# Substitutions in a minibinder against a STAS/SEC14 domain protein

The target was a STAS/SEC14 domain-containing protein from Flavobacteriaceae.

Target sequence: MKVYQGEYLSIAFEEENNRFINFWNSTPKDLASFKNELLNYLESLKKFNPTQIIWLQQNFTHQIDNSTKLWVEENILKPRFKAGYVKVDKDGFHPIAFVVGKDVLSHMEVMGVFDEPNPSVFKPKHFATEQDARNWLDHKLELAPQKNLKTEILYKGLDANGKAII

Starting binder: GRYLTYERFKRDMSRQSRRALRRARRALRALAASSSDGRAVRRFSRRILRHAEILLDDAFIFA

A model of the two together, with the target as the first chain:
Amino acid sequence: MKVYQGEYLSIAFEEENNRFINFWNSTPKDLASFKNELLNYLESLKKFNPTQIIWLQQNFTHQIDNSTKLWVEENILKPRFKAGYVKVDKDGFHPIAFVVGKDVLSHMEVMGVFDEPNPSVFKPKHFATEQDARNWLDHKLELAPQKNLKTEILYKGLDANGKAII
Amino acid sequence: GRYLTYERFKRDMSRQSRRALRRARRALRALAASSSDGRAVRRFSRRILRHAEILLDDAFIFA
Repeated sequence: MKVYQGEYLSIAFEEENNRFINFWNSTPKDLASFKNELLNYLESLKKFNPTQIIWLQQNFTHQIDNSTKLWVEENILKPRFKAGYVKVDKDGFHPIAFVVGKDVLSHMEVMGVFDEPNPSVFKPKHFATEQDARNWLDHKLELAPQKNLKTEILYKGLDANGKAII
Repeated sequence: GRYLTYERFKRDMSRQSRRALRRARRALRALAASSSDGRAVRRFSRRILRHAEILLDDAFIFA
């Protein structure tokens, strides 16, 4: 069920999964439009109070300056926590999945940036596809076909020891 | 279920971000030490660190 449609952001609520699907149609043209979309996201959170979120961000370029990060902290994040719009599942988590470009994800996996368990209640995790994010949120073990790490390393110009092949 | 406050969330995410960036920098220093092509390693390192910062910001900003 679509619960919000702005110029840049659309939000659907999957009632059976208590889940938001947040889709950035494109990158907001200015800061005021970005802030307006996030304020409507907050209002949607207050109304539906999901336990799970997927952000579809393949069309969003994330270059947010420090003053905008402070604005998000004061106007979105703090109100979200103060009002209790972080509803947890039976395991005590509010998982958030981010669907991003495959090249970005592959670079981070090669370097092991996300190897440590995440202590946040949000368990933030990045995926190359919406289906993988859904599989993770549904607690399914079905994985994308196992990637050959040697092939991925060679594609990025490194050998199995992390040495540049060029 | 853990009690959820913004202060605890911010602390946990900041700690996670610092740890992740330290791991990335450590891995990139090791790559540089084992590589004969310093220019390629420096270019790759800048790309990796930029992507790491973007993904970590996602986990904070869009929570």

All structures and effects on binding described here are a prediction model's estimates, presumably reasonable but never measured.

## The binder's helices and C-terminal end

Mutant 1 combined A27->S and A52->S. Binder A27 had grazed target M111, and A52 had rested on target M108. Carrying both serines, the binder was predicted to be weaker than the starting design, which stayed the incumbent, or best design so far. It could not be placed confidently on the target; perhaps hydroxyls suited this methionine surface poorly.

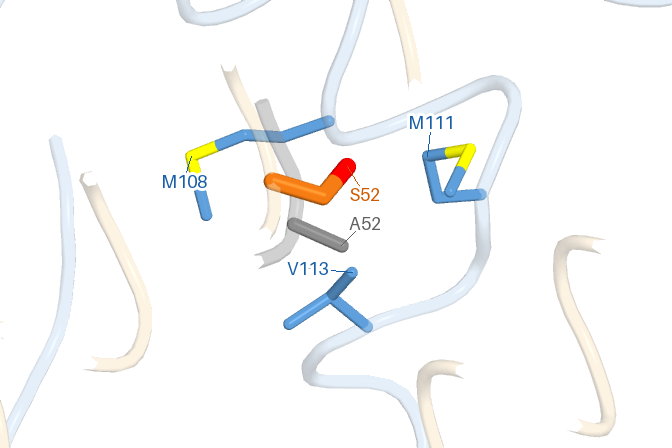
A52->S near target M108, M111 and V113, with the old side chain gray, the new one orange and target residues blue. Each close-up shows one of several predicted models, with close polar atoms joined by dashes; the text follows the consensus of the predictions, so the two can differ.

Mutant 2 made Y6->F and K10->F. Binder Y6 had lain against target L77, K78 and F81 and hydrogen-bonded to target E73, with which K10 formed a salt bridge. The variant seemed, in the model, to bind less strongly than the incumbent. No reliable complex emerged, possibly because neither phenylalanine could offer E73 a polar partner.

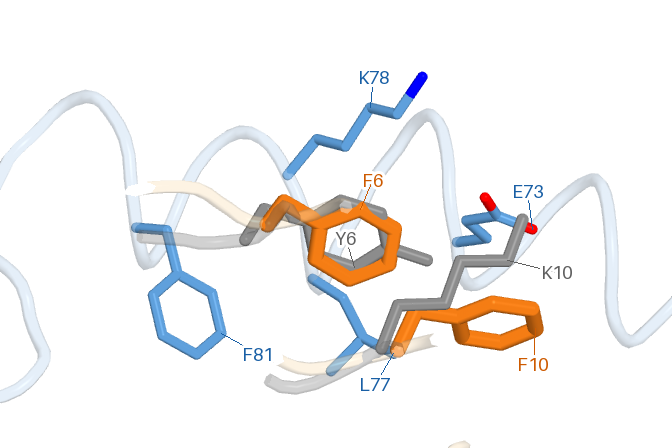
Y6->F and K10->F beside target E73, L77, K78 and F81.

Mutant 3 paired A52->K, beside target M108, with F62->D. Binder F62 had nestled among target W24, F34, L38, W55, F60 and F98. The computed effect on binding was strongly unfavorable, and the binder's placement was uncertain. Burying a carboxylate in that hydrophobic pocket would probably be costly, though the lysine may also have hurt.

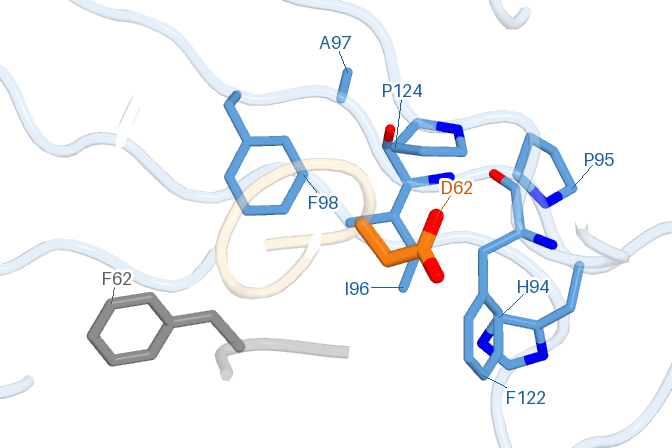
F62->D laid onto the incumbent's pose, near target I96, F98, F122 and P124.

Mutant 4 carried R47->H, A52->G and L55->F. Binder R47 had brushed target H107, A52 had met target M108, and L55 had touched target V100, V104, M108, F114 and H126. As for binding, the prediction was a looser hold. Without a dependable pose the cause remained open, although glycine tends to destabilize helices.

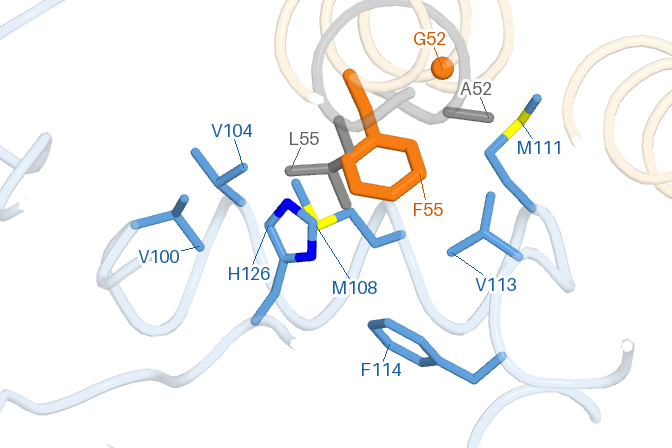
L55->F and A52->G among target V100, V104, M108, F114 and H126.

Mutant 5 introduced D58->N and A63->E, where the binder had touched target F98 and F122, respectively. For predicted binding, the pair was harmful. The model settled on no clear arrangement; a charged side chain beside the target's aromatic F122 was one possible liability.

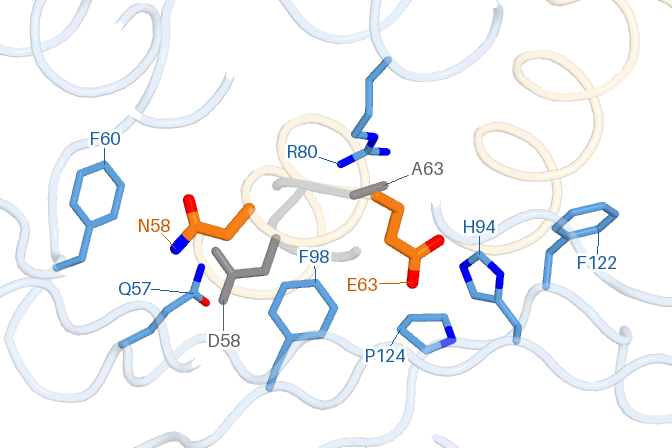
A63->E and D58->N near target Q57, F60, F98 and F122.

Mutant 6 made A27->G and L28->K. Binder L28 had leaned on target M111, which A27 only skimmed. With these substitutions, the binder was expected to be weaker than the incumbent. Its position was unresolved, but a more flexible helix and a lost hydrophobic contact were plausible causes.

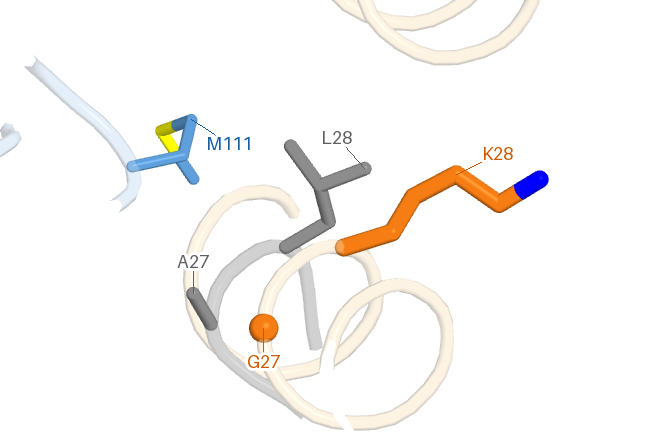
A27->G and L28->K overlaid on the incumbent's pose beside target M111.

## The target's loops around N118 and H62

Mutant 7 combined Y3->V and Q16->H. Binder Y3 had made no lasting contact, while Q16 had hydrogen-bonded to target N118. The variant appeared in the prediction to bind more strongly, and it became the incumbent. H16 kept that bond, added one to the backbone of target E116 and lay against target P119. Elsewhere, binder D37 and R47 gained contacts with target K163 and I166. Since V3 stayed unengaged, histidine was the likelier contributor, though it was not tested alone.

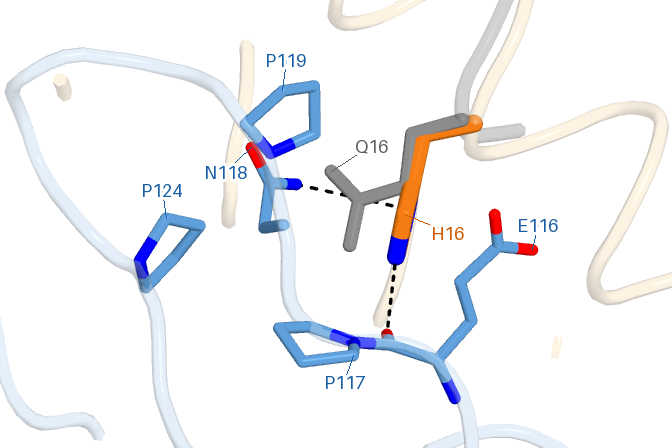
Q16->H beside target E116, P117, N118 and P119.

Mutant 8 made H16->L and A52->V. Binder H16 had bonded to target E116 and N118, and A52 now sat against target V113. The modelled effect was very unfavorable, leaving no trustworthy pose. Leucine could not supply histidine's hydrogen bonds, and valine may have crowded a small space.

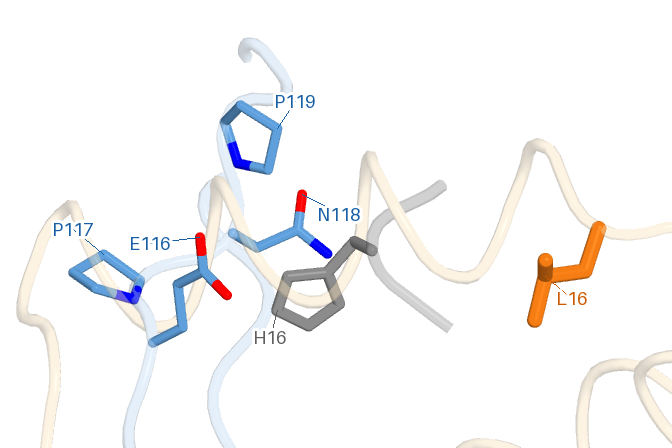
H16->L superimposed on the incumbent's pose, with target E116 through P119.

Mutant 9 carried R15->D, D58->W and F60->Y. Binder R15 had lacked a steady partner, D58 had only brushed target Q57 and F98, and binder F60 had touched target L77. Here the prediction was tighter binding, and all three substitutions were carried forward. W58 lay against target F60 and T61 and bonded to the backbone of target H62. Y60 kept its contact with L77 and hydrogen-bonded to target E73, although binder D37 lost its salt bridge. Both new rings plausibly helped by combining packing with a hydrogen bond.

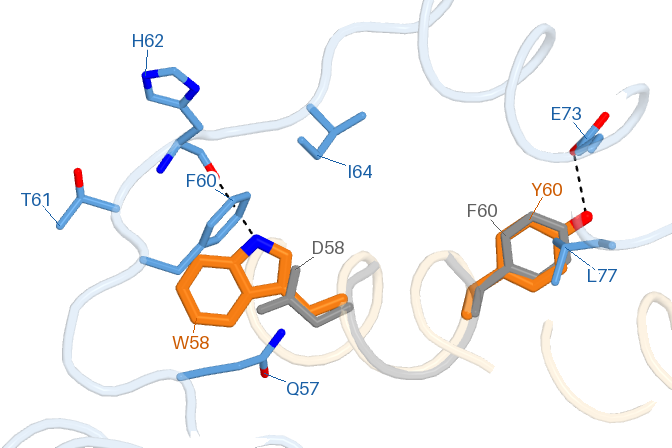
D58->W and F60->Y with target F60, T61, H62, E73 and L77.

## The hydrophobic surfaces around target F81 and M108

Mutant 10 paired R2->K with F9->I. Binder R2 had touched target F93, and F9 had fitted among target L77, F81 and F122. For computed binding, the pair was very harmful. K2 found no stable partner, I9 no longer reached L77, and binder W58 lost its hydrogen bond. Isoleucine may have filled the site less well than a ring, but its effect was not isolated.

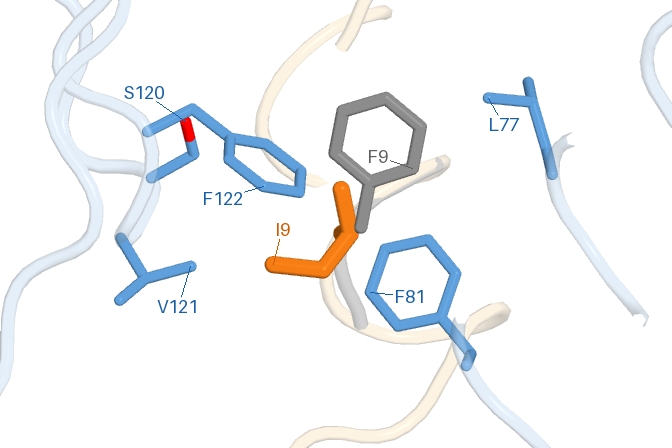
F9->I near target L77, F81 and F122.

Mutant 11 combined F9->I, L55->V and D57->N. Binder F9 had sat between target L77, F81 and F122, L55 had touched target V104, M108, F114 and H126, and D57 had formed a salt bridge with target K69. Carrying all three, the binder was predicted to be far weaker. I9 again missed L77, V55 lost V104 and F114 while gaining V100, and N57 held K69 through a hydrogen bond instead. Poorer packing and the lost charge could both have mattered.

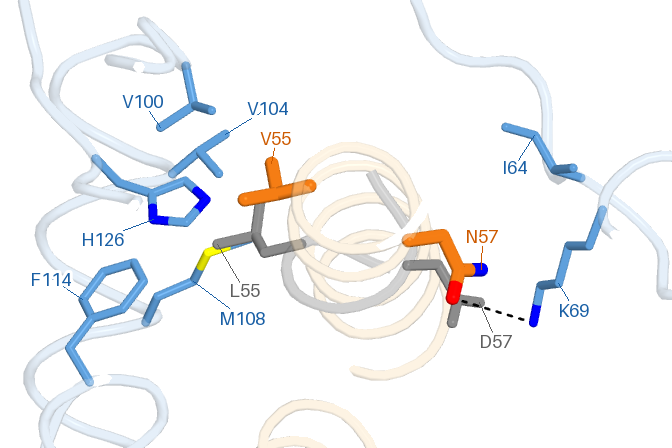
L55->V and D57->N with target K69, V104, M108, F114 and H126.

Mutant 12 made F44->Y and I48->L. Binder F44 had rested on target L158, and I48 on target H107 and M108. The modelled variant seemed to bind about as strongly as the incumbent, which was retained. Y44 moved to target G157 and I166, and L48 to target M111, apparently an even trade of contacts.

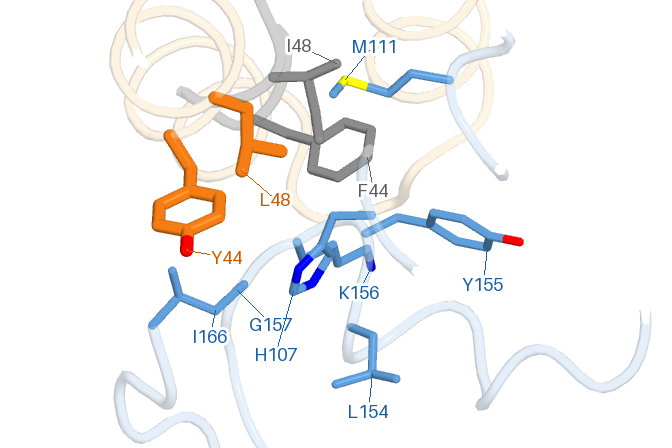
F44->Y and I48->L near target H107, M111, G157 and I166.

Mutant 13 introduced R19->E and L55->F. Binder R19 had formed a salt bridge with target E116, and L55 had occupied the patch around target M108 and F114. The predicted effect was unfavorable. E19 disengaged, as might be expected from like charges. F55 kept the leucine's partners, but binder I48 lost M108, so the larger ring may also have disturbed nearby packing.

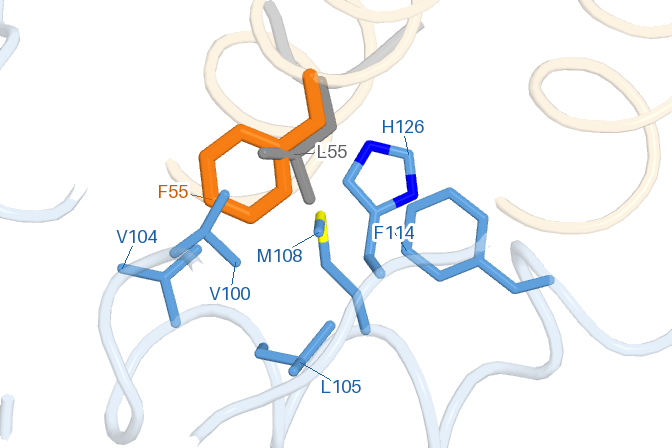
L55->F among target V100, V104, M108, F114 and H126.

Mutant 14 carried Y6->N and I48->T. Binder Y6 had covered target E73, L77, K78 and F81, while I48 had met target H107 and M108. For this pair, the model indicated much looser binding and gave no credible pose. Smaller, polar side chains probably removed useful hydrophobic surface from both helices.

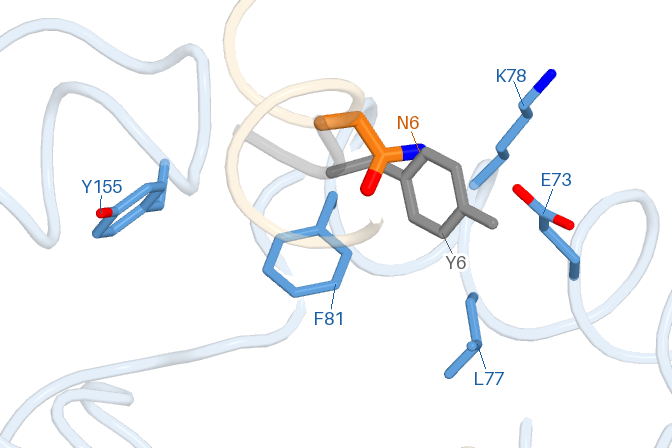
Y6->N beside target E73, L77, K78 and F81.

## Along the binder's second helix

Mutant 15 made A59->V and I61->S. Binder A59 had touched target F98 and P124, and I61 had pressed against target I64, K69 and V72. For predicted binding, the change was very damaging. S61 scarcely reached those neighbors, while V59 kept F98 and exchanged P124 for target H126. The lost isoleucine packing was a likely cause, though valine's bulk could have contributed.

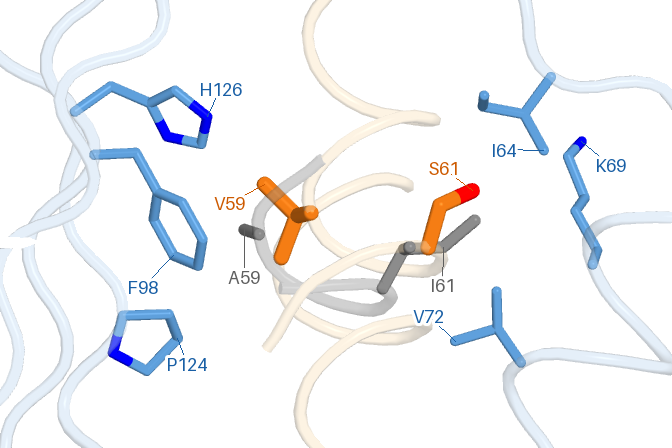
I61->S and A59->V with target I64, K69, V72, F98 and H126.

Mutant 16 combined F44->Y and I48->V, replacing the binder residues that had touched target L158 and target H107 and M108, respectively. Carrying these, the binder was predicted to be stronger, and it became the incumbent. Y44 hydrogen-bonded to H107 and touched target G157, while V48 lay on target M108 and M111. Mutant 12 differed only in having leucine at 48, so valine was the better partner for Y44, perhaps because it left the tyrosine room to reach H107.

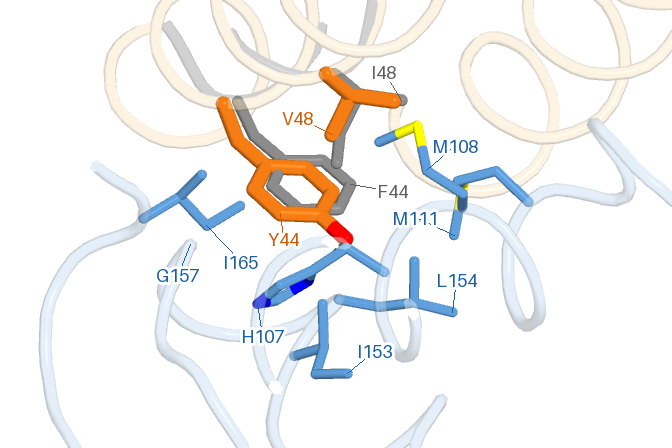
F44->Y and I48->V near target H107, M108, M111 and G157.

Mutant 17 paired I54->Q with W58->Y. Binder I54 had touched target Q63, and W58 had engaged target F60 and the H62 backbone. The variant appeared, by computation, to bind less strongly. Q54 made only glancing contact, whereas Y58 preserved the tryptophan's interactions. Farther away, binder R23 lost hydrogen bonds to the target's backbone, so the contacts singled out neither substitution.

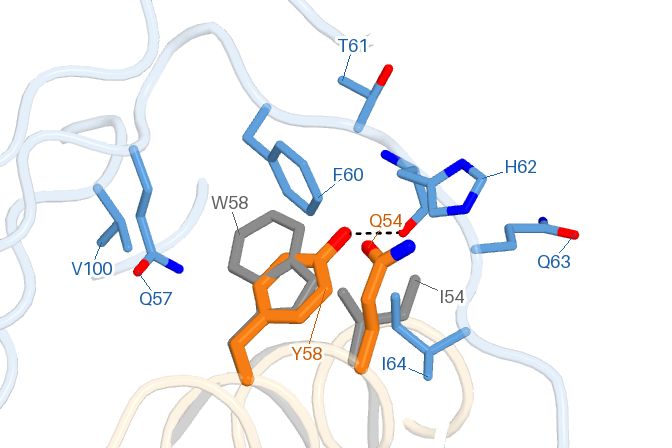
W58->Y and I54->Q beside target F60, H62, Q63 and I64.

Mutant 18 made K10->R and H51->S. Binder K10 had formed a salt bridge with target E73, and H51 had touched target V104 and M108. The computed effect was essentially null, and the incumbent stayed. R10 only grazed E73, and S51 kept just M108. Either the lost contacts mattered little or gains elsewhere, including binder F9 against target L77, offset them.

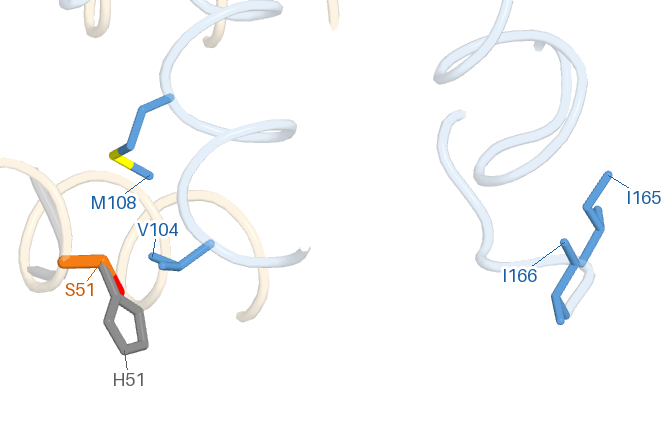
H51->S near target V104, M108, I165 and I166.

Mutant 19 carried V48->F and L56->K. Binder V48 had rested on target M108 and M111, and L56 had skimmed target V113 and F114. On binding, the prediction was a far looser hold. The binder shifted, with F48 against target H107 and M108 and K56 against F114, and binder H16 lost its bond to target E116. The ring may have been too bulky, or the lysine ill suited to nonpolar neighbors.

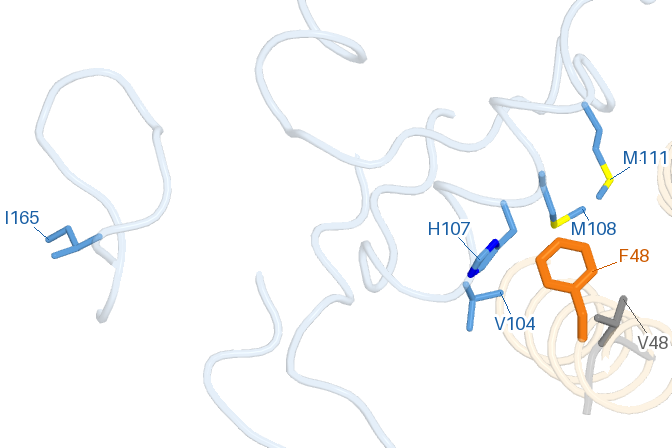
V48->F among target V104, H107, M108 and M111.

## The whole interface

The best design was mutant 16, predicted to bind far better than the start. It carried Y3->V, R15->D, Q16->H, F44->Y, I48->V, D58->W and F60->Y.

Final binder: GRVLTYERFKRDMSDHSRRALRRARRALRALAASSSDGRAVRRYSRRVLRHAEILLDWAYIFA

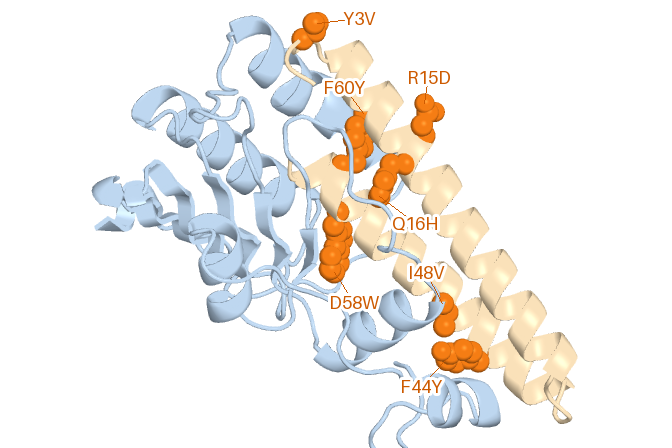
The final complex, with the target pale blue, the binder pale orange and side chains that differ from the start as orange spheres.

Because substitutions came in groups, most preferences at single positions remained inferences. The predictions favored a hydrophobic binding face: binder F62 in the target's aromatic pocket, Y6 and F9 around target F81, L55 near target F114, and I61 against target I64. Facing the target's M108 to V113 stretch, they favored compact nonpolar side chains, namely alanine at binder position 52 and, alongside Y44, valine at 48.

Around that face, they favored rings that also formed hydrogen bonds: binder H16 with target E116 and N118, Y44 with target H107, W58 with target H62, and Y60 with target E73. They also favored keeping binder R19 opposite target E116 and binder D57 opposite target K69, while binder positions 10 and 51 tolerated some change.

The predictions argued against small polar or charged replacements for the hydrophobic anchors, glycine within the helices, phenylalanine at binder positions 48 or 55, isoleucine at 9, and a negative charge facing target E116.